Biochemist: The target is a response regulator from Hyphomicrobium, or possibly one domain of it.

Its sequence is: MSIVFARERVSDSSREVGVLIVEDSWNVAQSIKATVERAGGRALGPVPTVREALHALDTQPVSLALVDMNLRDGFADPLVDELIARAIPYAIITAYEALPSNADRAALDRMMKPLDHERIASLISRFTGPAQDDQSAQV

The starting nanobody is: QVQLQESGGGLVQAGGSLRLSCVASGRINSKFLNVWFRQAPGKERKFVAAIFGSIIRYAESVKGRFTISRDNAKNTVHLQMNSLKPEDTAVYYCHSYDVEYGRGYWGKGTQVTVSS

A model of the two together, with the target as the first chain:
Amino acid sequence: MSIVFARERVSDSSREVGVLIVEDSWNVAQSIKATVERAGGRALGPVPTVREALHALDTQPVSLALVDMNLRDGFADPLVDELIARAIPYAIITAYEALPSNADRAALDRMMKPLDHERIASLISRFTGPAQDDQSAQV
Amino acid sequence: QVQLQESGGGLVQAGGSLRLSCVASGRINSKFLNVWFRQAPGKERKFVAAIFGSIIRYAESVKGRFTISRDNAKNTVHLQMNSLKPEDTAVYYCHSYDVEYGRGYWGKGTQVTVSS
Repeated sequence: MSIVFARERVSDSSREVGVLIVEDSWNVAQSIKATVERAGGRALGPVPTVREALHALDTQPVSLALVDMNLRDGFADPLVDELIARAIPYAIITAYEALPSNADRAALDRMMKPLDHERIASLISRFTGPAQDDQSAQV
Repeated sequence: QVQLQESGGGLVQAGGSLRLSCVASGRINSKFLNVWFRQAPGKERKFVAAIFGSIIRYAESVKGRFTISRDNAKNTVHLQMNSLKPEDTAVYYCHSYDVEYGRGYWGKGTQVTVSS
């Protein structure tokens, strides 16, 4: 008797969109994580420091970074500089109105606290949804 | 795996225009972050413009003068550069980041020289 294992077709959802969450407030970090996961992404971290975030960039494929600029251990600017240098997509989360910098200008989005979780989910869906090969960026 | 080739650089007078193109050997689509960087002699490589799906971003120094676009059918990213200034003189590099695999690819660069 031969047993034929029906292999379920693995959808493109098995390709994991890794979303690095850099946030040192536990409640905020968990709420972002839940939003990422509901939107179909895989949460990386959350991590509370620039050092741990930089380590994650070196050890995991990161599709998108969500970066709180206001960390207890200081400025997230060195992380943002590295994200730009590697051209890794990122969005900024901040409690303050935008600080003018070239780093902020490269971000895909800049979101104020208190967070709009629908806006976070919408951003992630651009990563987890089907590729838009037939859409032209020319308007 | 993906190879990128820039073209359209050259010598132009201040106030002139150039259109850069970056052609990919592999498929690019809305799951790629495409970025133009530039590097002036003796300086760091700097961000110029990015496109990811419908999301477009510019460095402050080029906003209003440069336009990034993408033609998915031709696997090409463009940078239209208007009102060029001598300080825009640099090698311009195309970069594509595949967000699904977390992998980036660089072009070899194209020289832009703006004379006063």

Where do they meet?

Structural biologist: The site includes the target's loops around Ser63 and Pro89, its Arg105 to Leu108 segment, and a helix end and tail from Arg126 onward. Numbering is sequential along each chain, without an antibody scheme. Structures and binding changes alike are computed rather than measured, reflecting how a prediction model rates each variant's interface.

Biochemist: In the binder's CDR2, Arg57 hydrogen-bonds to the target backbone at Ala107 and Leu108. Does glutamine in place of Arg57 cost any binding?

Structural biologist: Yes, predicted binding falls sharply, and no reliable pose emerges. Glutamine is probably too short to keep those bonds. Arg57 stays.

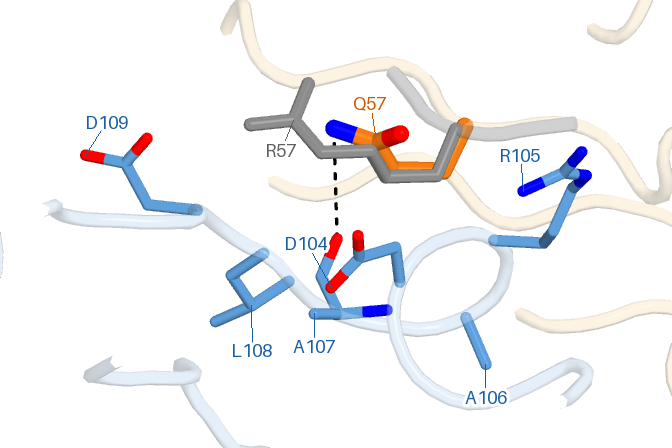
Glutamine (orange) in place of Arg57 (gray), with target residues Asp104 to Asp109 in blue. Only one of the repeated predictions is pictured each time, with dashes for its possible hydrogen bonds; a bond that most other predictions lack is treated as absent in the text.

Biochemist: Asn29 in CDR1 rests against the target's Ala131. Is methionine in its place favourable?

Structural biologist: No, it is strongly unfavourable in the prediction, with uncertain docking. That small contact doesn't explain so large a drop.

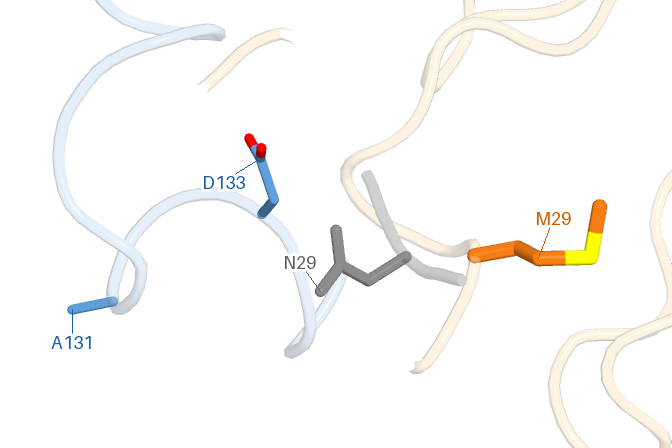
Methionine in place of Asn29, near the target's Ala131 and Asp133.

Biochemist: Glu100 in CDR3 grazes the target's Arg15 and Glu16. Is complex formation favoured or disfavoured by arginine there?

Structural biologist: Favoured, as modelled, so this becomes the parent sequence, the one we build on. Arg100 only brushes the target, including Phe127 and Asp134. The pose shifts: the binder's Phe52, Tyr97 and Trp106 gain contacts, while its Asn29 and Lys31 lose some. The benefit may come from that resettling, or from positive charge near the acidic tail.

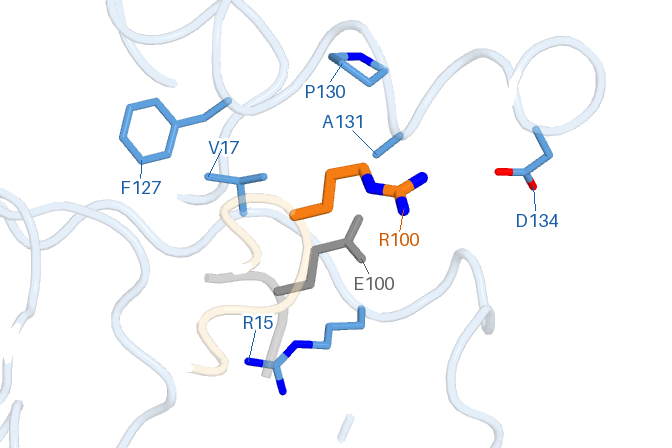
Arginine in place of Glu100, with the target's Arg15, Phe127 and Asp134.

Biochemist: Suppose someone puts proline in place of that loosely engaged Arg100. Is that an upgrade?

Structural biologist: No, a severe predicted downgrade, without a dependable pose. Proline restricts the backbone and may distort CDR3. We keep arginine.

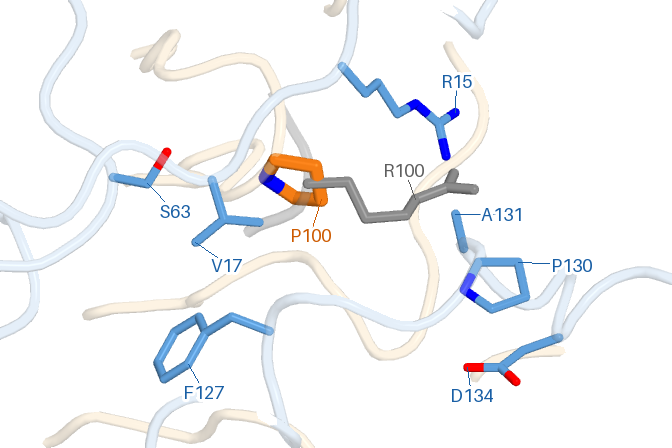
Proline in place of Arg100, with the target's Arg15, Ser63 and Phe127.

Biochemist: Phe52 in CDR2 lies against the target's Arg126 and Phe127. Does leucine there cost us anything?

Structural biologist: Yes, much of the predicted binding, and the placement becomes doubtful. Leucine likely lacks the reach and flat face this patch needs.

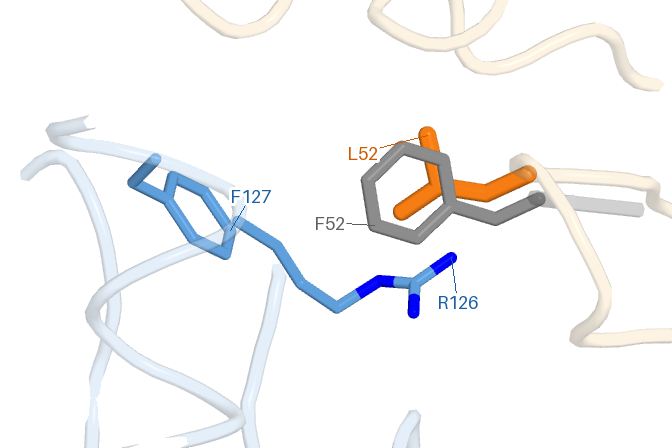
Leucine in place of Phe52, beside the target's Arg126 and Phe127.

Biochemist: Our Arg57 still bonds to the target backbone at Ala107 and Leu108. Is leucine a favourable replacement?

Structural biologist: No, it is computed to be unfavourable. In a shifted pose, leucine touches the target's Ala106 and Leu108, but its side chain cannot hydrogen-bond. Together with glutamine, this suggests the position needs both length and hydrogen-bond donors.

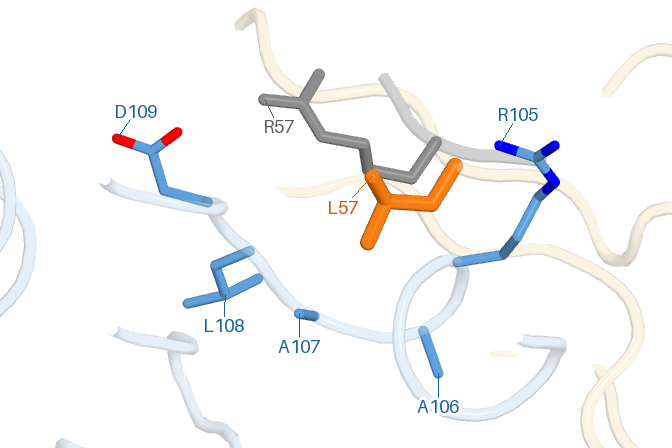
Leucine in place of Arg57, along the target's Arg105 to Asp109.

Biochemist: Ser54 in CDR2 hydrogen-bonds to the target's Arg126. Does glycine in its place favour or disfavour the complex?

Structural biologist: It heavily disfavours the modelled complex, leaving no trustworthy arrangement. Losing the hydroxyl presumably removes that bond, and glycine may also loosen the loop.

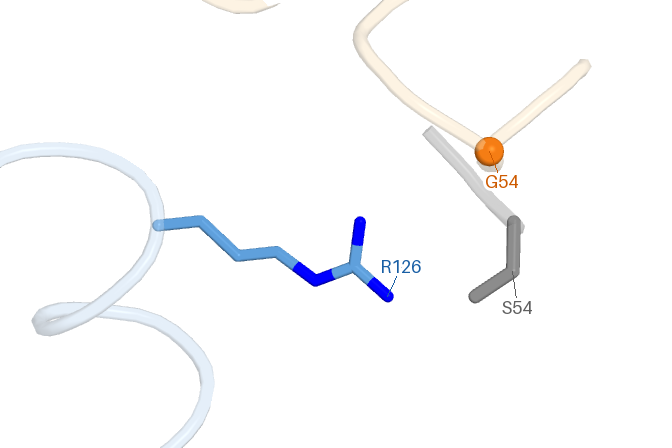
Glycine in place of Ser54, beside the target's Arg126.

Biochemist: Val99 in CDR3 leans on the target's Phe127. Would swapping in methionine be an upgrade?

Structural biologist: No, a large downgrade is expected. The new contacts can't be assigned with confidence, but a long, flexible chain may fit poorly where compact valine sits.

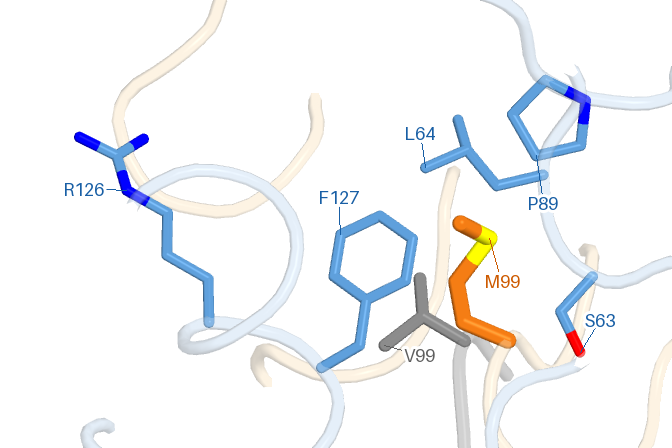
Methionine in place of Val99, among the target's Ser63, Pro89 and Phe127.

Biochemist: Gly102 in CDR3 scarcely reaches the target's Ser63. Is there a cost to alanine there?

Structural biologist: No, it gains predicted binding and joins Arg100 in the parent sequence. The new methyl meets the target's Pro61 and the pose shifts. The binder's Phe37, Ile55 and Arg57 pick up contacts with the target's Ile84, Leu108 and Ala106 respectively, although our Tyr97 loses a hydrogen bond and our Trp106 a contact. Added packing and a stiffer loop may both contribute.

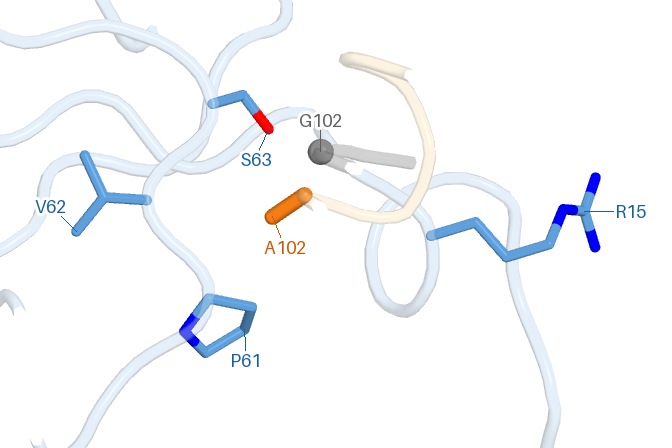
Alanine in place of Gly102, near the target's Pro61, Val62 and Ser63.

Biochemist: Our Phe52 now touches the target's Leu108 as well as Arg126 and Phe127. Is tyrosine a favourable change there?

Structural biologist: No, the prediction is far worse, with no convincing pose. The ring survives, so the added hydroxyl probably crowds the patch or is buried without a partner.

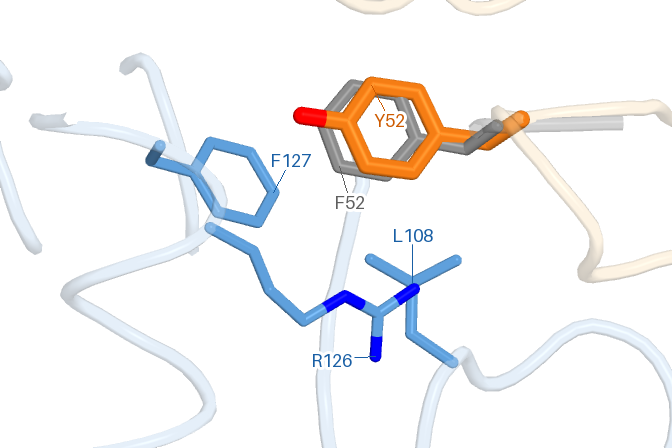
Tyrosine in place of Phe52, with the target's Leu108, Arg126 and Phe127.

Biochemist: Tyr58 in CDR2 skims the target's Arg105. Is complex formation favoured or disfavoured by arginine in place of Tyr58?

Structural biologist: Neither; the prediction hardly moves. Arg58 also just skims that residue, while the binder's Ile56 gains a contact with the target's Val139. Position 58 seems peripheral, and the mutation isn't carried forward.

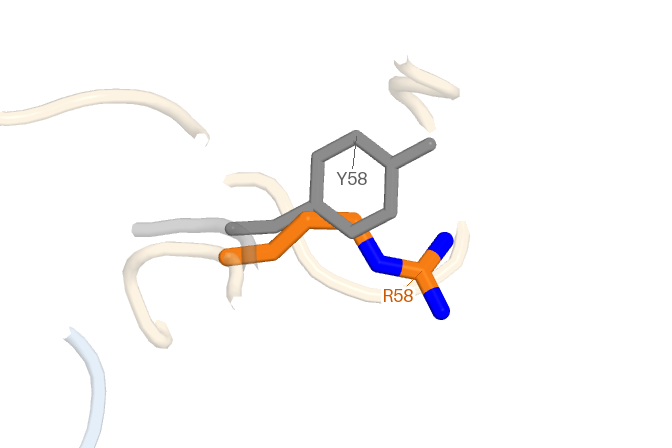
Arginine in place of Tyr58, with no target residue close enough to be drawn.

Biochemist: Suppose leucine replaces Phe52 again, now that the parent sequence has Ala102 and the ring meets the target's Leu108, Arg126 and Phe127. An upgrade?

Structural biologist: No, this round also predicts a steep downgrade and unresolved docking. With leucine and tyrosine both faring badly, the patch appears to want a nonpolar aromatic ring.

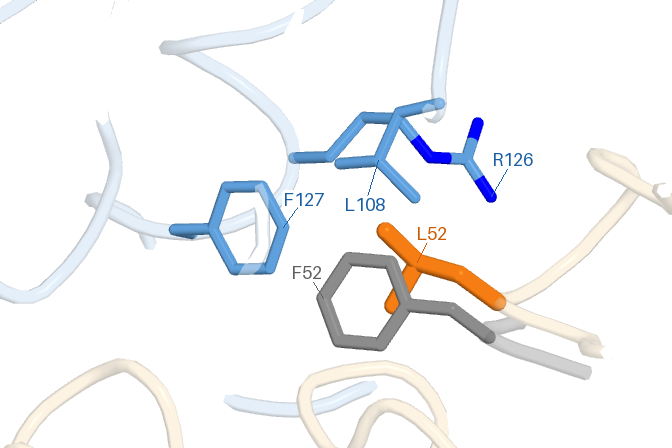
Leucine in place of Phe52, with the target's Leu108, Arg126 and Phe127.

Biochemist: Lys31 in CDR1 hydrogen-bonds to the target backbone at Arg126 and Gly129, and lies against its Phe127 and Ala131. Does tyrosine there cost binding?

Structural biologist: Yes, the computed loss is large, and no clear pose remains. Lysine's amine probably caps exposed carbonyls at the helix end, which a bulky, neutral ring would do poorly.

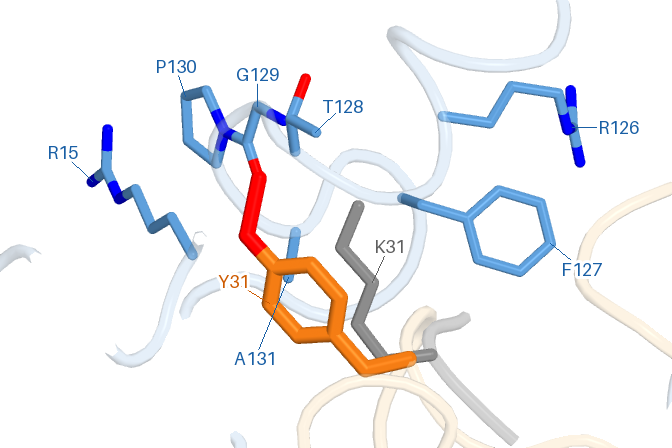
Tyrosine in place of Lys31, along the target's Arg126 to Ala131.

Biochemist: Leu33 in CDR1 contacts the target's Pro89. Is tyrosine in place of Leu33 favourable?

Structural biologist: Yes, it is predicted to be favourable, and it enters the parent sequence. Tyr33 keeps that contact and also reaches the target's Ala87, Ile88 and Leu108. The broader ring likely covers a hydrophobic surface that leucine leaves partly bare.

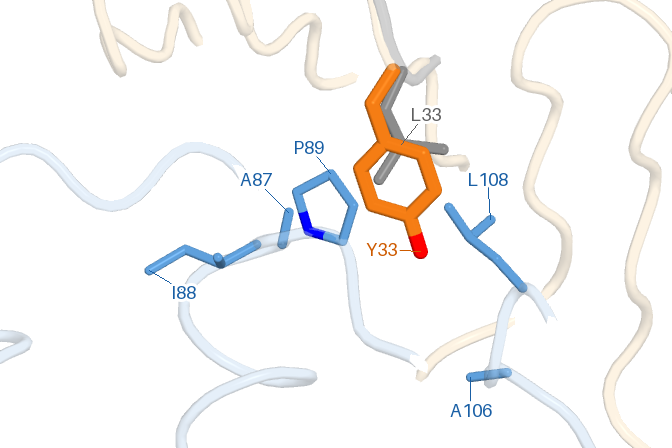
Tyrosine in place of Leu33, with the target's Ala87, Ile88, Pro89 and Leu108.

Biochemist: Tyr97 in CDR3 sits against the target's Ile88 and Pro89 and hydrogen-bonds to its Val62 backbone. Would phenylalanine there be an upgrade?

Structural biologist: No, more of a wash in the prediction, so tyrosine stays. Phe97 loses the bond, keeps the packing and touches the target's Ser63. The ring seems to matter more than the hydroxyl.

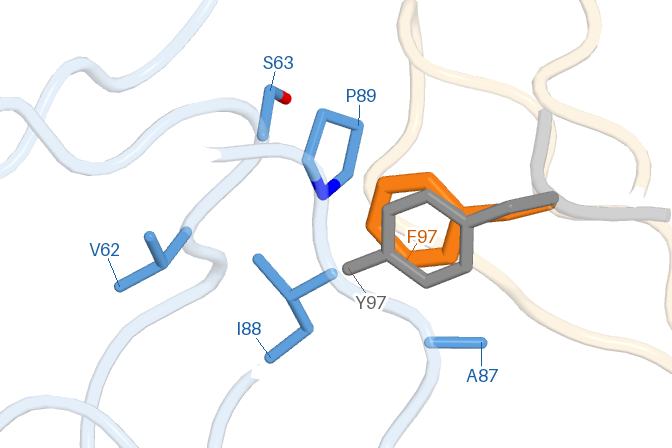
Phenylalanine in place of Tyr97, with the target's Val62, Ser63, Ile88 and Pro89.

Biochemist: Which design ranks highest overall?

Structural biologist: The one with tyrosine in place of Leu33, arginine in place of Glu100 and alanine in place of Gly102. Its interface is confidently predicted and ranks far above the starting one.

Its sequence is: QVQLQESGGGLVQAGGSLRLSCVASGRINSKFYNVWFRQAPGKERKFVAAIFGSIIRYAESVKGRFTISRDNAKNTVHLQMNSLKPEDTAVYYCHSYDVRYARGYWGKGTQVTVSS

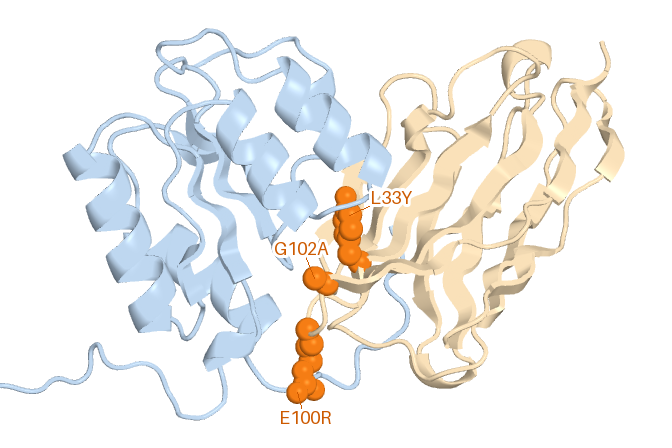
The final complex, with the target pale blue, the binder pale orange, and the binder's Tyr33, Arg100 and Ala102 side chains as orange spheres.

Biochemist: So what does this target want from a binder?

Structural biologist: The predictions favour aromatic rings over the target's hydrophobic surface at Ala87 to Pro89, Leu108 and Phe127: tyrosine at binder position 33, phenylalanine at 52, and either at 97. Around these, they favour Lys31 and Arg57 donating hydrogen bonds to the target backbone, and Ser54 bonding to the target's Arg126. In CDR3 they prefer compact valine at 99, arginine at 100 and alanine at 102, while position 58 in CDR2 tolerates tyrosine or arginine.

They argue against leucine or tyrosine at 52, shorter neutral residues at 57, tyrosine at 31, glycine at 54, methionine at 29 or 99, and proline at 100.